The target is a coil containing protein.

Target sequence: MKHVYKLGGERKTKDGTEYTIEAVDDNKFHLYLANGWVADIGDLNCIEAEYEVVAESGSDHEAELREQIKALGGKPAGRSSIETLEKQLKELQNGSDS

Starting nanobody, numbered sequentially along the chain: QVQLVESGGGVVQAGGSLRLSCAASGSSYRIFLWAWYRQAPGNVRRLVAAIMASSDEGNYEDSVRGRFTISRDNAENTVSLQMNSLKPEDTAIYYCNVRLTGLIPRRLYRSWGQGTQVTVSS

Predicted complex (target, then binder):
Amino acid sequence: MKHVYKLGGERKTKDGTEYTIEAVDDNKFHLYLANGWVADIGDLNCIEAEYEVVAESGSDHEAELREQIKALGGKPAGRSSIETLEKQLKELQNGSDS
Amino acid sequence: QVQLVESGGGVVQAGGSLRLSCAASGSSYRIFLWAWYRQAPGNVRRLVAAIMASSDEGNYEDSVRGRFTISRDNAENTVSLQMNSLKPEDTAIYYCNVRLTGLIPRRLYRSWGQGTQVTVSS
């Protein structure tokens, strides 16, 4: 038996993240991982992405986001996720609307 | 970035065998899970088999258990699917898929191959 975790459910981490845990047979464990479950509870907050959708190297993507934010007069968040940086850039790009 | 190339598809009679292969290329990533999916005409893409890069044993959906064998070769950066006792209902486009980590902390990625056609005639 192995344990797998996913976001959502009745359990909470110390940080308040809600999750589900399942005990699964060893002969199904890899299928759960393929379907988006994680084997380590610490990985629940990892951002899932389609590599073909993200296009380029991850380090290049973060660096590009930070440079674009700076070019629009913003201050890129220091220890932010890529999602946070993308949100910040989108708001700056739409700033003329407000 | 990673590029996946599938091969080994084709046309085969029911009861026959095929071996699919998928090679991953590129750098600056670590694959931790290999999978094969398939998509029959008019249906959604469905998981067939999966194997961790750290394991010698694969896991299988019930419909293929005992007939298909997934294996991986970390030195060659490949995954294979040996398909025996093929049935007409196995006809589909077969896709290689990987879960991997890259350079961005706390990001998990998926990448897909282009697919290879498998046709099983009755």
């Amino acid at each position: 038996m192995k344990h797998v975790y996913k976001l959502g459910g009745e359990r909470k981490t110390k940080d308040g993240t809600e999750y589900t845990i399942e005990a699964v047979d060893d002969n199904k464990f890899h299928l759960y991982l393929a379907n988006g479950w994680v084997a380590d509870i610490g990985d629940l907050n990892c951002i899932e992405a389609e590599y073909e959708v993200v296009a380029e190297s991850g380090s290049d993507h973060e660096a590009e986001l930070r440079e674009q934010i700076k070019a629009l007069g913003g201050k890129p968040a220091g220890r932010s996720s890529i999602e946070t940086l993308e949100k910040q850039l989108k708001e700056l790009q739409n700033g003329s609307d407000s | 970035q990673v590029q996946l190339v599938e091969s080994g598809g084709g046309v085969v009679q029911a009861g026959g065998s095929l071996r699919l292969s998928c090679a991953a290329s590129g750098s600056s990533y670590r694959i931790f899970l290999w999978a094969w999916y398939r998509q029959a005409p008019g249906n959604v893409r469905r998981l067939v088999a999966a194997i961790m890069a750290s394991s010698d044993e694969g896991n299988y959906e019930d419909s293929v258990r005992g007939r298909f064998t997934i294996s991986r070769d970390n030195a060659e950066n490949t995954v294979s699917l040996q398909m025996n006792s093929l049935k007409p209902e196995d006809t589909a486009i077969y896709y290689c898929n990987v879960r991997l980590t890259g350079l961005i902390p706390r990001r998990l990625y998926r990448s897909w191959g282009q697919g290879t056609q498998v046709t099983v005639s009755s």

All structures and changes in binding described here are computed predictions, not measurements.

## Candidate 1: positions 33 and 99

The Leu33Trp/Arg99Leu mutant looks like a step backward in predicted binding. In the starting binder, CDR1 Leu33 rests against target Leu33 and Ala34, while CDR3 Arg99 hydrogen-bonds to the backbone of target Leu33 and Trp37 and forms a salt bridge with Glu48. The mutant cannot be placed reliably. Leucine cannot make arginine's polar contacts, and tryptophan may be too bulky, so either could be responsible.

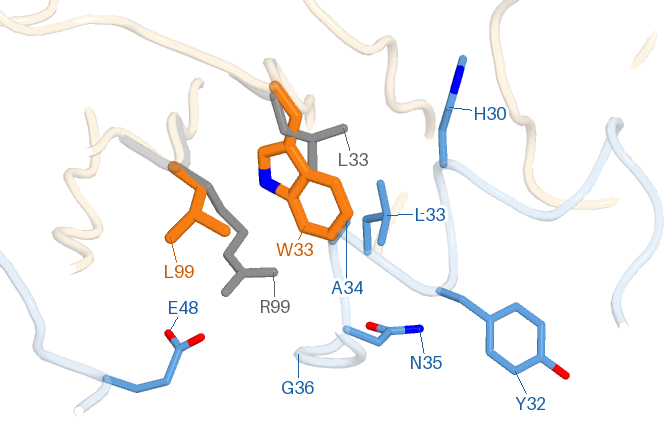
Arg99Leu and Leu33Trp on the earlier pose near target Leu33, Ala34 and Glu48, with old side chains gray, new ones orange and target residues blue. Dashes in these pictures mark polar contacts in a single prediction; the description keeps to bonds found in a majority of the models.

## Candidate 2: positions 103 and 104

The Leu103Ser/Ile104Arg variant is predicted to bind better than the incumbent. Neither original CDR3 residue holds a lasting contact. Now Ser103 grazes target Glu64, and Arg104 grazes Asp60 and Ala63. The binder repositions: its Arg106 gains contact with target Cys46 but loses backbone bonding to Ile47, and its Val2 leaves target Tyr51. Polar side chains may suit this acidic stretch better than greasy ones. Both substitutions carry forward.

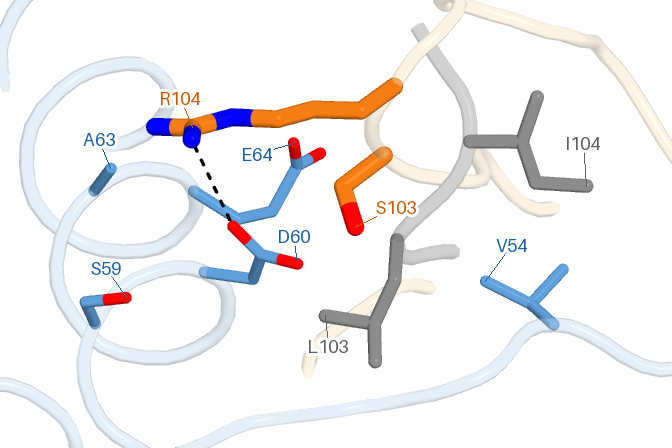
Ile104Arg and Leu103Ser near target Asp60, Ala63 and Glu64, with the old binder on the new pose.

## Candidate 3: positions 29, 31 and 52

Introducing Tyr29Ile, Ile31Val and Met52Leu decreases predicted affinity. In CDR2, Leu52 keeps methionine's contacts with target Phe29, His30 and Leu33. In CDR1, residue 31 stays unengaged, and residue 29 trades a light touch on target Glu64 and Gln68 for one on Tyr51.

As the binder moves, its Val2 and Leu100 meet target Tyr51 and its Ala50 meets Leu31. However, binder Leu33 loses target His30, Arg99 loses Gly36, and Arg106 loses a salt bridge to Asp43. Those losses may outweigh the gains.

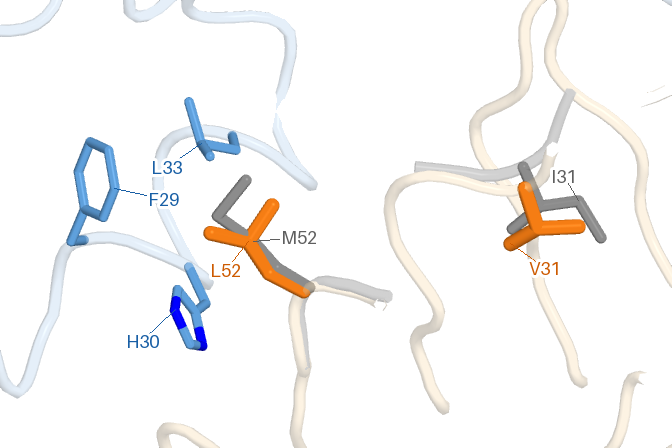
Met52Leu and Ile31Val with target Phe29, His30 and Leu33, the old binder laid onto the new pose.

## Candidate 4: positions 99, 109 and 110

In a word, the prediction for Arg99Pro, Tyr109Arg and Arg110Tyr is worse, and by a wide margin. In the incumbent's CDR3, Arg99 and Arg110 both pair with target Glu48 and hydrogen-bond to the target backbone, Arg110 at Ala34. Tyr109 lies against target Ala49 and Val54. No dependable complex emerges. Removing both arginines plausibly strips away anchors that a new one at 109 cannot replace.

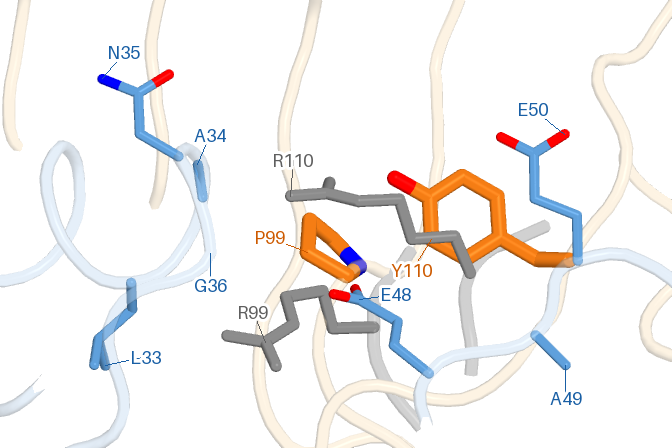
Arg110Tyr and Arg99Pro on the earlier pose, near target Leu33, Ala34, Glu48 and Glu50.

## Candidate 5: positions 108 and 109

Leu108Ile with Tyr109Arg probably impairs binding severely. Binder Leu108 touches target Cys46 and pairs its backbone with Ile47, Glu48 and Ala49, much like adjacent strands. Tyr109 covers target Ala49 and Val54. The variant has no trustworthy placement. Isoleucine has the same backbone groups as leucine, so the old contacts offer no clear explanation.

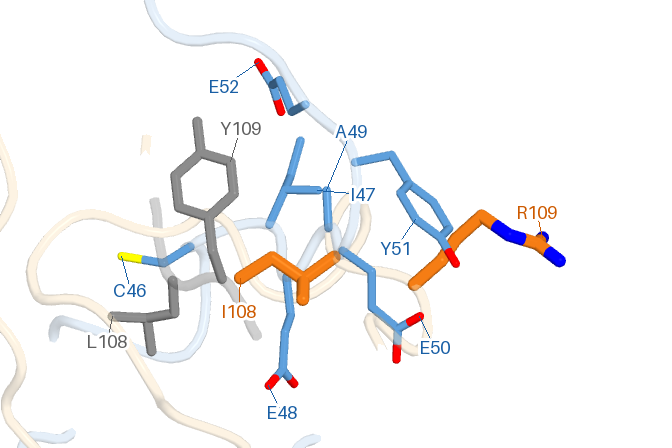
Tyr109Arg and Leu108Ile on the earlier pose, beside target Cys46 through Glu52.

## Candidate 6: positions 56, 107 and 108

The Asp56Tyr, Arg107Asn and Leu108Ile substitutions sharply reduce predicted affinity. CDR2 Asp56 has no stable partner, whereas CDR3 Arg107 leans on target Ile47, next to the backbone pairing of binder Leu108. The modelled binding mode becomes uncertain. Asparagine is shorter and uncharged, which may matter beside an acidic loop, but the three effects cannot be separated.

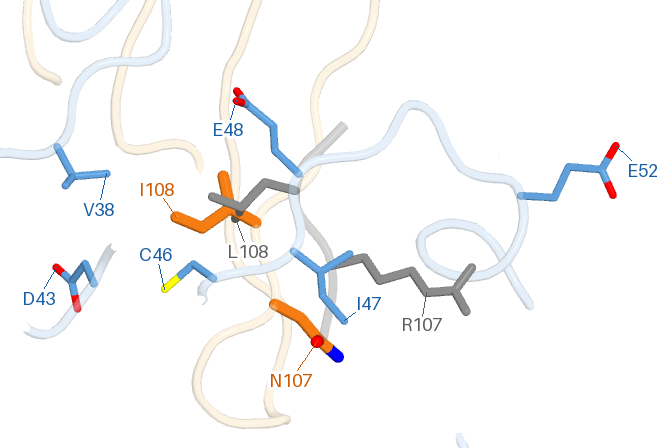
Leu108Ile and Arg107Asn near target Asp43, Cys46, Ile47 and Glu48.

## Candidate 7: positions 104, 108 and 110

The Arg104Leu/Leu108Tyr/Arg110Val mutant looks like a long step backward in the prediction, with no reliable fit. Valine cannot reproduce Arg110's hydrogen bond to target Ala34 or its salt bridge with Glu48. Tyrosine may crowd the spot beside target Cys46, and Leu104 removes a positive charge near target Asp60. Any of these could contribute.

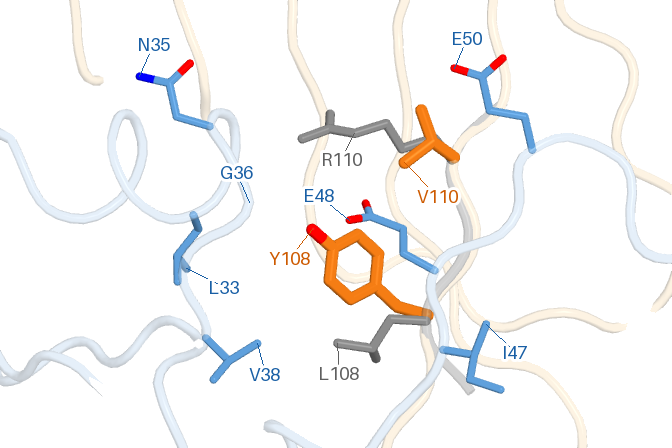
Leu108Tyr and Arg110Val on the earlier pose, near target Val38, Ile47, Glu48 and Glu50.

## Candidate 8: positions 102, 103 and 104

The Gly102Ser/Ser103Arg/Arg104Ile variant is predicted to bind worse than the incumbent. This part of CDR3 gives up its glancing contacts with target Asp60, Ala63 and Glu64. In the altered complex, Arg103 and Ile104 make backbone hydrogen bonds with target Ala71, Arg103 also meets Leu72, and Ser102 has no partner. Binder Arg106 loses target Cys46. The new hydrogen bonds apparently do not repay the rearrangement.

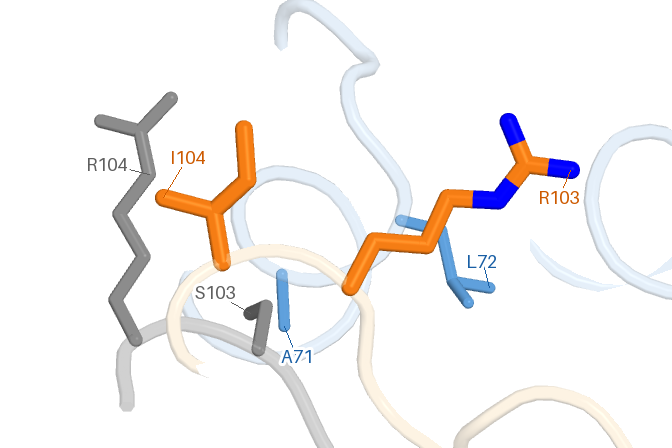
Arg104Ile and Ser103Arg near target Ala71 and Leu72, with the old binder on the new pose.

## Candidate 9: positions 50 and 58

Introducing Ala50Gly and Gly58Arg into CDR2 greatly decreases predicted affinity. Ala50 sits against target His30, which Gly58 only brushes. The variant finds no convincing position. Glycine removes a packing methyl group, while arginine adds bulk where there was no side chain, and either may disturb the fit around the target helix.

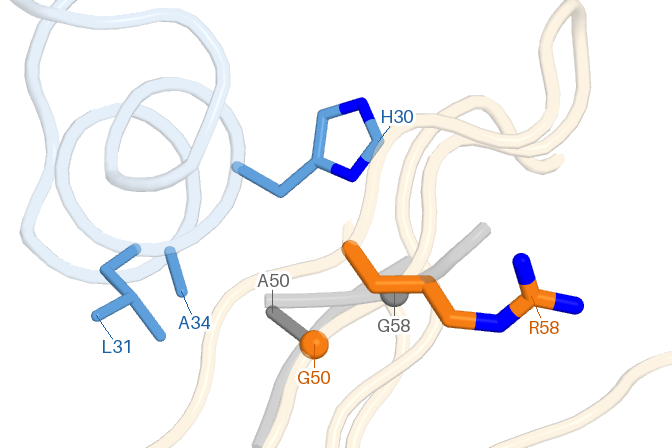
Ala50Gly and Gly58Arg on the earlier pose, near target His30, Leu31 and Ala34.

## Candidate 10: positions 104 and 108

For Arg104Asp with Leu108Phe, the computed verdict is much worse, and the binder's placement is unresolved. Aspartate puts a negative charge where Arg104 approaches target Asp60, inviting repulsion. Phenylalanine, like tyrosine earlier, may be too large beside target Cys46. Both aromatic candidates also lose Arg104, so the size argument remains tentative.

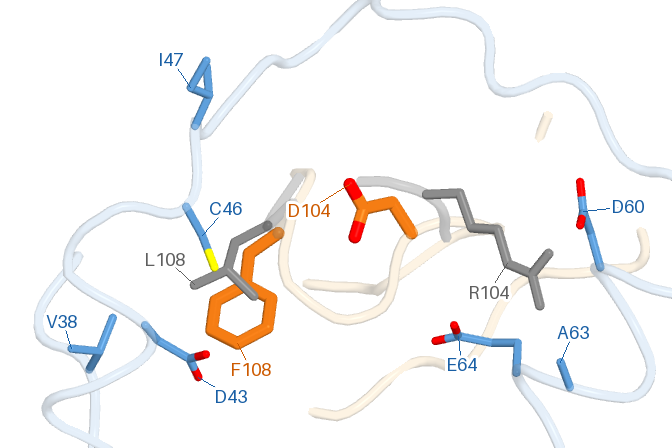
Leu108Phe and Arg104Asp on the earlier pose, near target Asp43, Cys46, Asp60 and Glu64.

## Candidate 11: positions 103, 106 and 107

Together, Ser103Gly, Arg106Ser and Arg107Gln probably weaken binding a great deal. Arg106 forms a salt bridge with target Asp43 and touches Cys46, Arg107 contacts Ile47, and Ser103 merely skims Glu64. No credible complex remains. Losing two long, positive side chains against an acidic surface is a plausible cause.

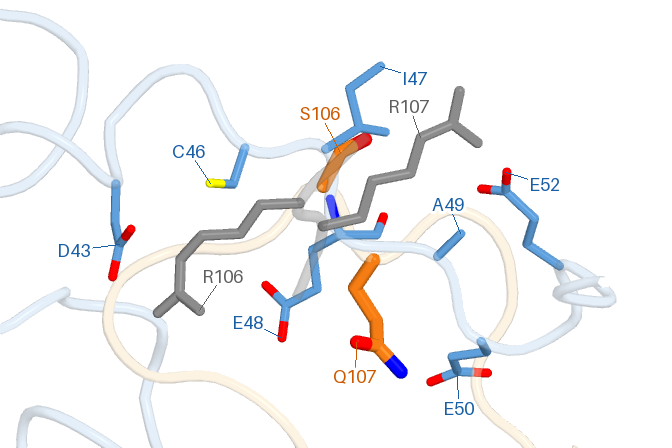
Arg107Gln and Arg106Ser on the earlier pose, near target Asp43, Cys46 and Ile47.

## Candidate 12: positions 59, 99 and 108

The Asn59His, Arg99Thr and Leu108Ser substitutions strongly reduce predicted affinity and leave the binding mode undefined. CDR2 Asn59 hydrogen-bonds to the backbone of target Asp26, Asn27, Phe29 and His30, an arrangement a histidine ring is unlikely to copy. Threonine lacks Arg99's reach and charge, and serine offers little of Leu108's surface for target Cys46. Several anchors change at once, so none can be singled out.

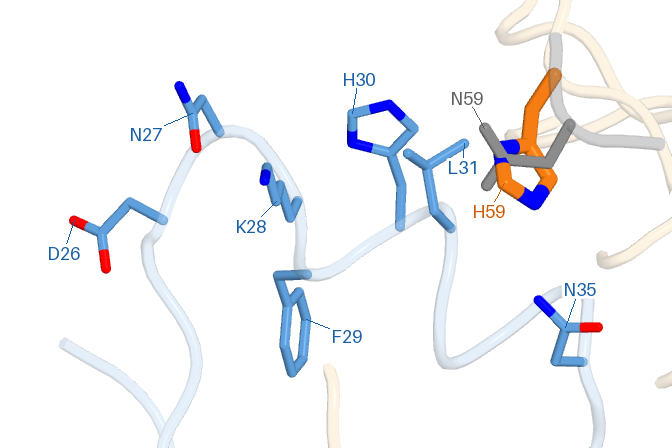
Asn59His beside target Asp26 through Leu31.

## Candidate 13: positions 27, 53 and 55

The Ser27Asn/Ala53Thr/Ser55Tyr mutant looks like an improvement in predicted binding. Residues 27 and 53 have no regular target contact before or after. In CDR2, however, Ser55 only skims target His30, whereas Tyr55 settles against it. Ring packing is an appealing explanation, though tyrosine is not tested alone.

The binder also shifts. Its Leu108 exchanges a backbone bond with target Ile47 for one with Cys46, its Gln1 leaves target Val54, and its Leu33 leaves His30. All three substitutions join the incumbent.

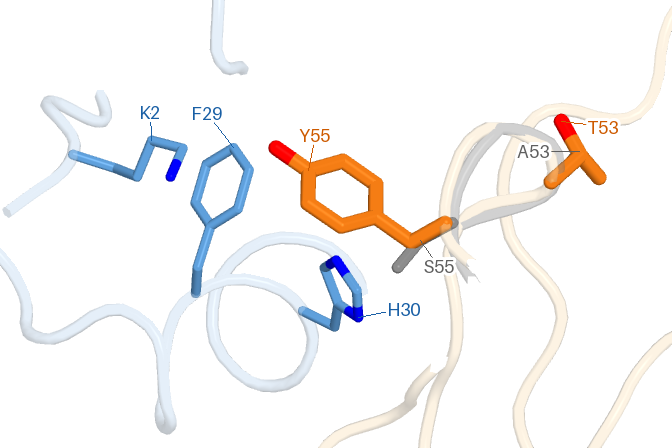
Ser55Tyr and Ala53Thr near target Lys2, Phe29 and His30, with the old binder on the new pose.

## Candidate 14: positions 55 and 110

The Tyr55Val/Arg110Phe variant is predicted to bind far worse than the incumbent and cannot be positioned with confidence. Valine removes the ring that meets target His30. Phenylalanine cannot supply Arg110's hydrogen bond to the backbone of target Ala34, and it removes a positive charge beside Glu50. Both binding patches may suffer.

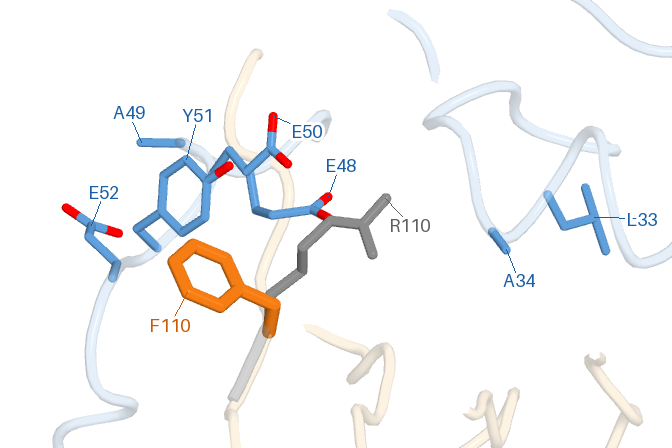
Arg110Phe on the earlier pose, near target Ala34, Glu48 and Glu50.

## Candidate 15: positions 100, 108 and 109

Introducing Leu100Ser, Leu108Ile and Tyr109Arg markedly decreases predicted affinity, leaving no dependable structure. In this incumbent, Leu108 lies against target Asp43, Cys46 and Ile47, Tyr109 just reaches Glu48, and Leu100 has no consistent partner. Leu100 might support the shape of CDR3, but the contacts do not explain the loss.

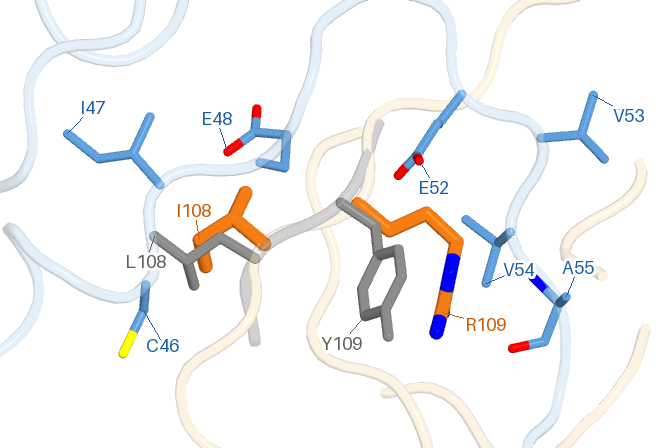
Leu108Ile and Tyr109Arg on the earlier pose, near target Cys46, Ile47 and Glu48.

## Candidate 16: positions 110 and 111

Arg110Leu with Ser111Ala is, in short, predicted to be much worse, with no settled binding mode. Ser111 makes no persistent contact, which directs suspicion to the loss of Arg110's interactions with target Ala34 and Glu50. Tyrosine, valine, phenylalanine and leucine at 110 have all accompanied large losses. This suggests a need for a long, positive hydrogen-bond donor, although each came with other substitutions.

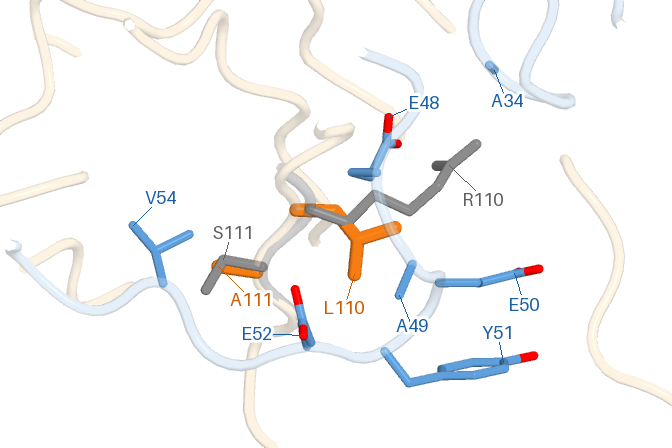
Arg110Leu and Ser111Ala on the earlier pose, near target Ala34, Glu48 and Glu50.

## Candidate 17: positions 102, 108 and 109

Gly102Ser, Leu108Ile and Tyr109Arg together probably improve binding. The binder moves, and Arg109 replaces tyrosine's faint contact with packing and a salt bridge to target Glu48. Ile108 keeps its backbone bonds to target Cys46 and Glu48 and its contacts with Asp43 and Cys46, but not Ile47. Residue 102 remains out of contact.

The same pair at 108 and 109 fares badly in candidates 5 and 15, so its effect evidently depends on context. Compared with candidate 15, this binder keeps Leu100 and gains Ser102, and either difference might influence the loop's shape. It becomes the incumbent.

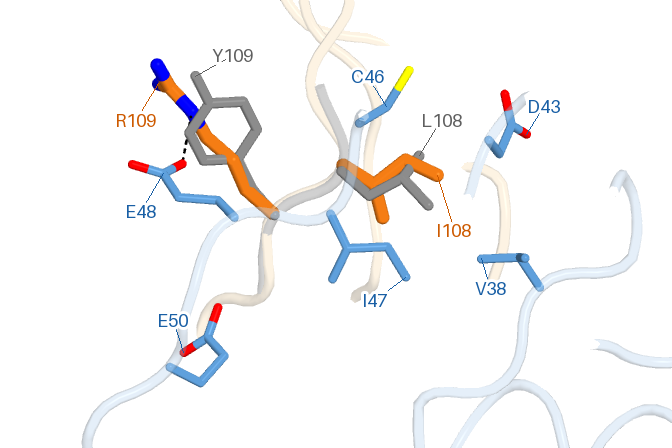
Leu108Ile and Tyr109Arg near target Asp43, Cys46 and Glu48, with the old binder on the new pose.

## Candidate 18: positions 55 and 109

The Tyr55Phe and Arg109Lys substitutions are roughly neutral for predicted affinity. Phe55 still meets target His30, suggesting that the hydroxyl is dispensable. Lys109 stays against target Glu48 but loses the salt bridge, so that particular bond may matter less than a nearby positive charge. The incumbent stays.

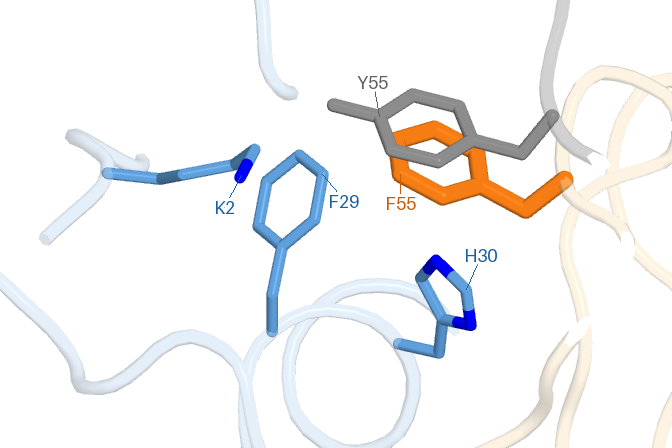
Tyr55Phe near target Lys2, Phe29 and His30.

## Candidate 19: positions 33 and 55

The Leu33Val/Tyr55Phe mutant looks like a major step backward in predicted binding, with no reliable placement. Since Phe55 is tolerated in candidate 18, valine is the likelier cause. It may be too short to reach target Leu33 and Ala34 as leucine does. Together with the tryptophan in candidate 1, this hints at a narrow size preference.

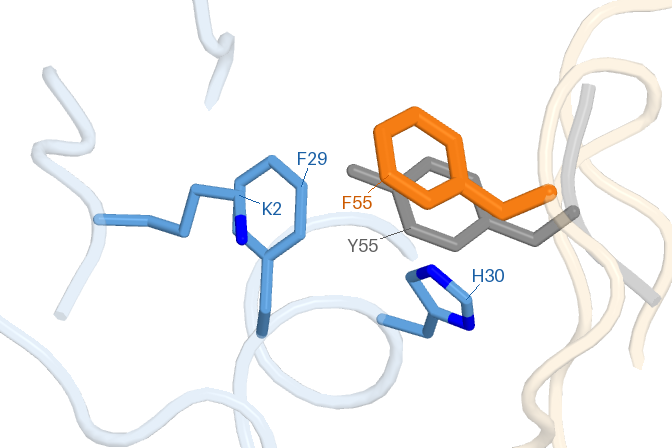
Tyr55Phe on the earlier pose, near target Lys2, Phe29 and His30.

## The resulting design

Candidate 17 is the best overall, carrying Ser27Asn, Ala53Thr, Ser55Tyr, Gly102Ser, Leu103Ser, Ile104Arg, Leu108Ile and Tyr109Arg. It is predicted to bind far better than the starting nanobody, with moderate confidence in the modelled interface.

Final sequence: QVQLVESGGGVVQAGGSLRLSCAASGNSYRIFLWAWYRQAPGNVRRLVAAIMTSYDEGNYEDSVRGRFTISRDNAENTVSLQMNSLKPEDTAIYYCNVRLTSSRPRRIRRSWGQGTQVTVSS

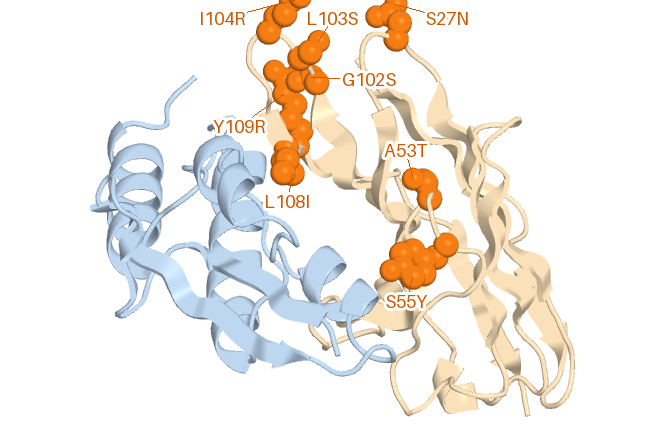
The final complex, with the target pale blue, the binder pale orange and side chains that differ from the start as orange spheres.

## What this target wants

At the target's Phe29 to Ala34 helix, the predictions favor closely fitted packing: binder Leu33, Ala50 and Met52, supported by framework Leu47, with an aromatic ring at 55 against target His30. They also favor keeping hydrogen-bond donors to the target backbone in and around this helix, namely binder Asn59, Arg99, Arg110 and framework Tyr37.

Along the target's acidic Asp43 to Glu50 loop, they favor a positive CDR3: Arg106 for target Asp43, arginine or lysine at 109 for Glu48, and Arg110 beside Glu50. Binder position 108 pairs its backbone with this loop and suits leucine or, in the right context, isoleucine.

The predictions discourage replacing Arg99 or Arg110 with uncharged residues, removing the arginines at 106 and 107, resizing binder Leu33, or putting an aromatic ring at 108. Because every candidate combines substitutions, these preferences are inferences, and a substitution that loses in one background can belong to a predicted gain in another.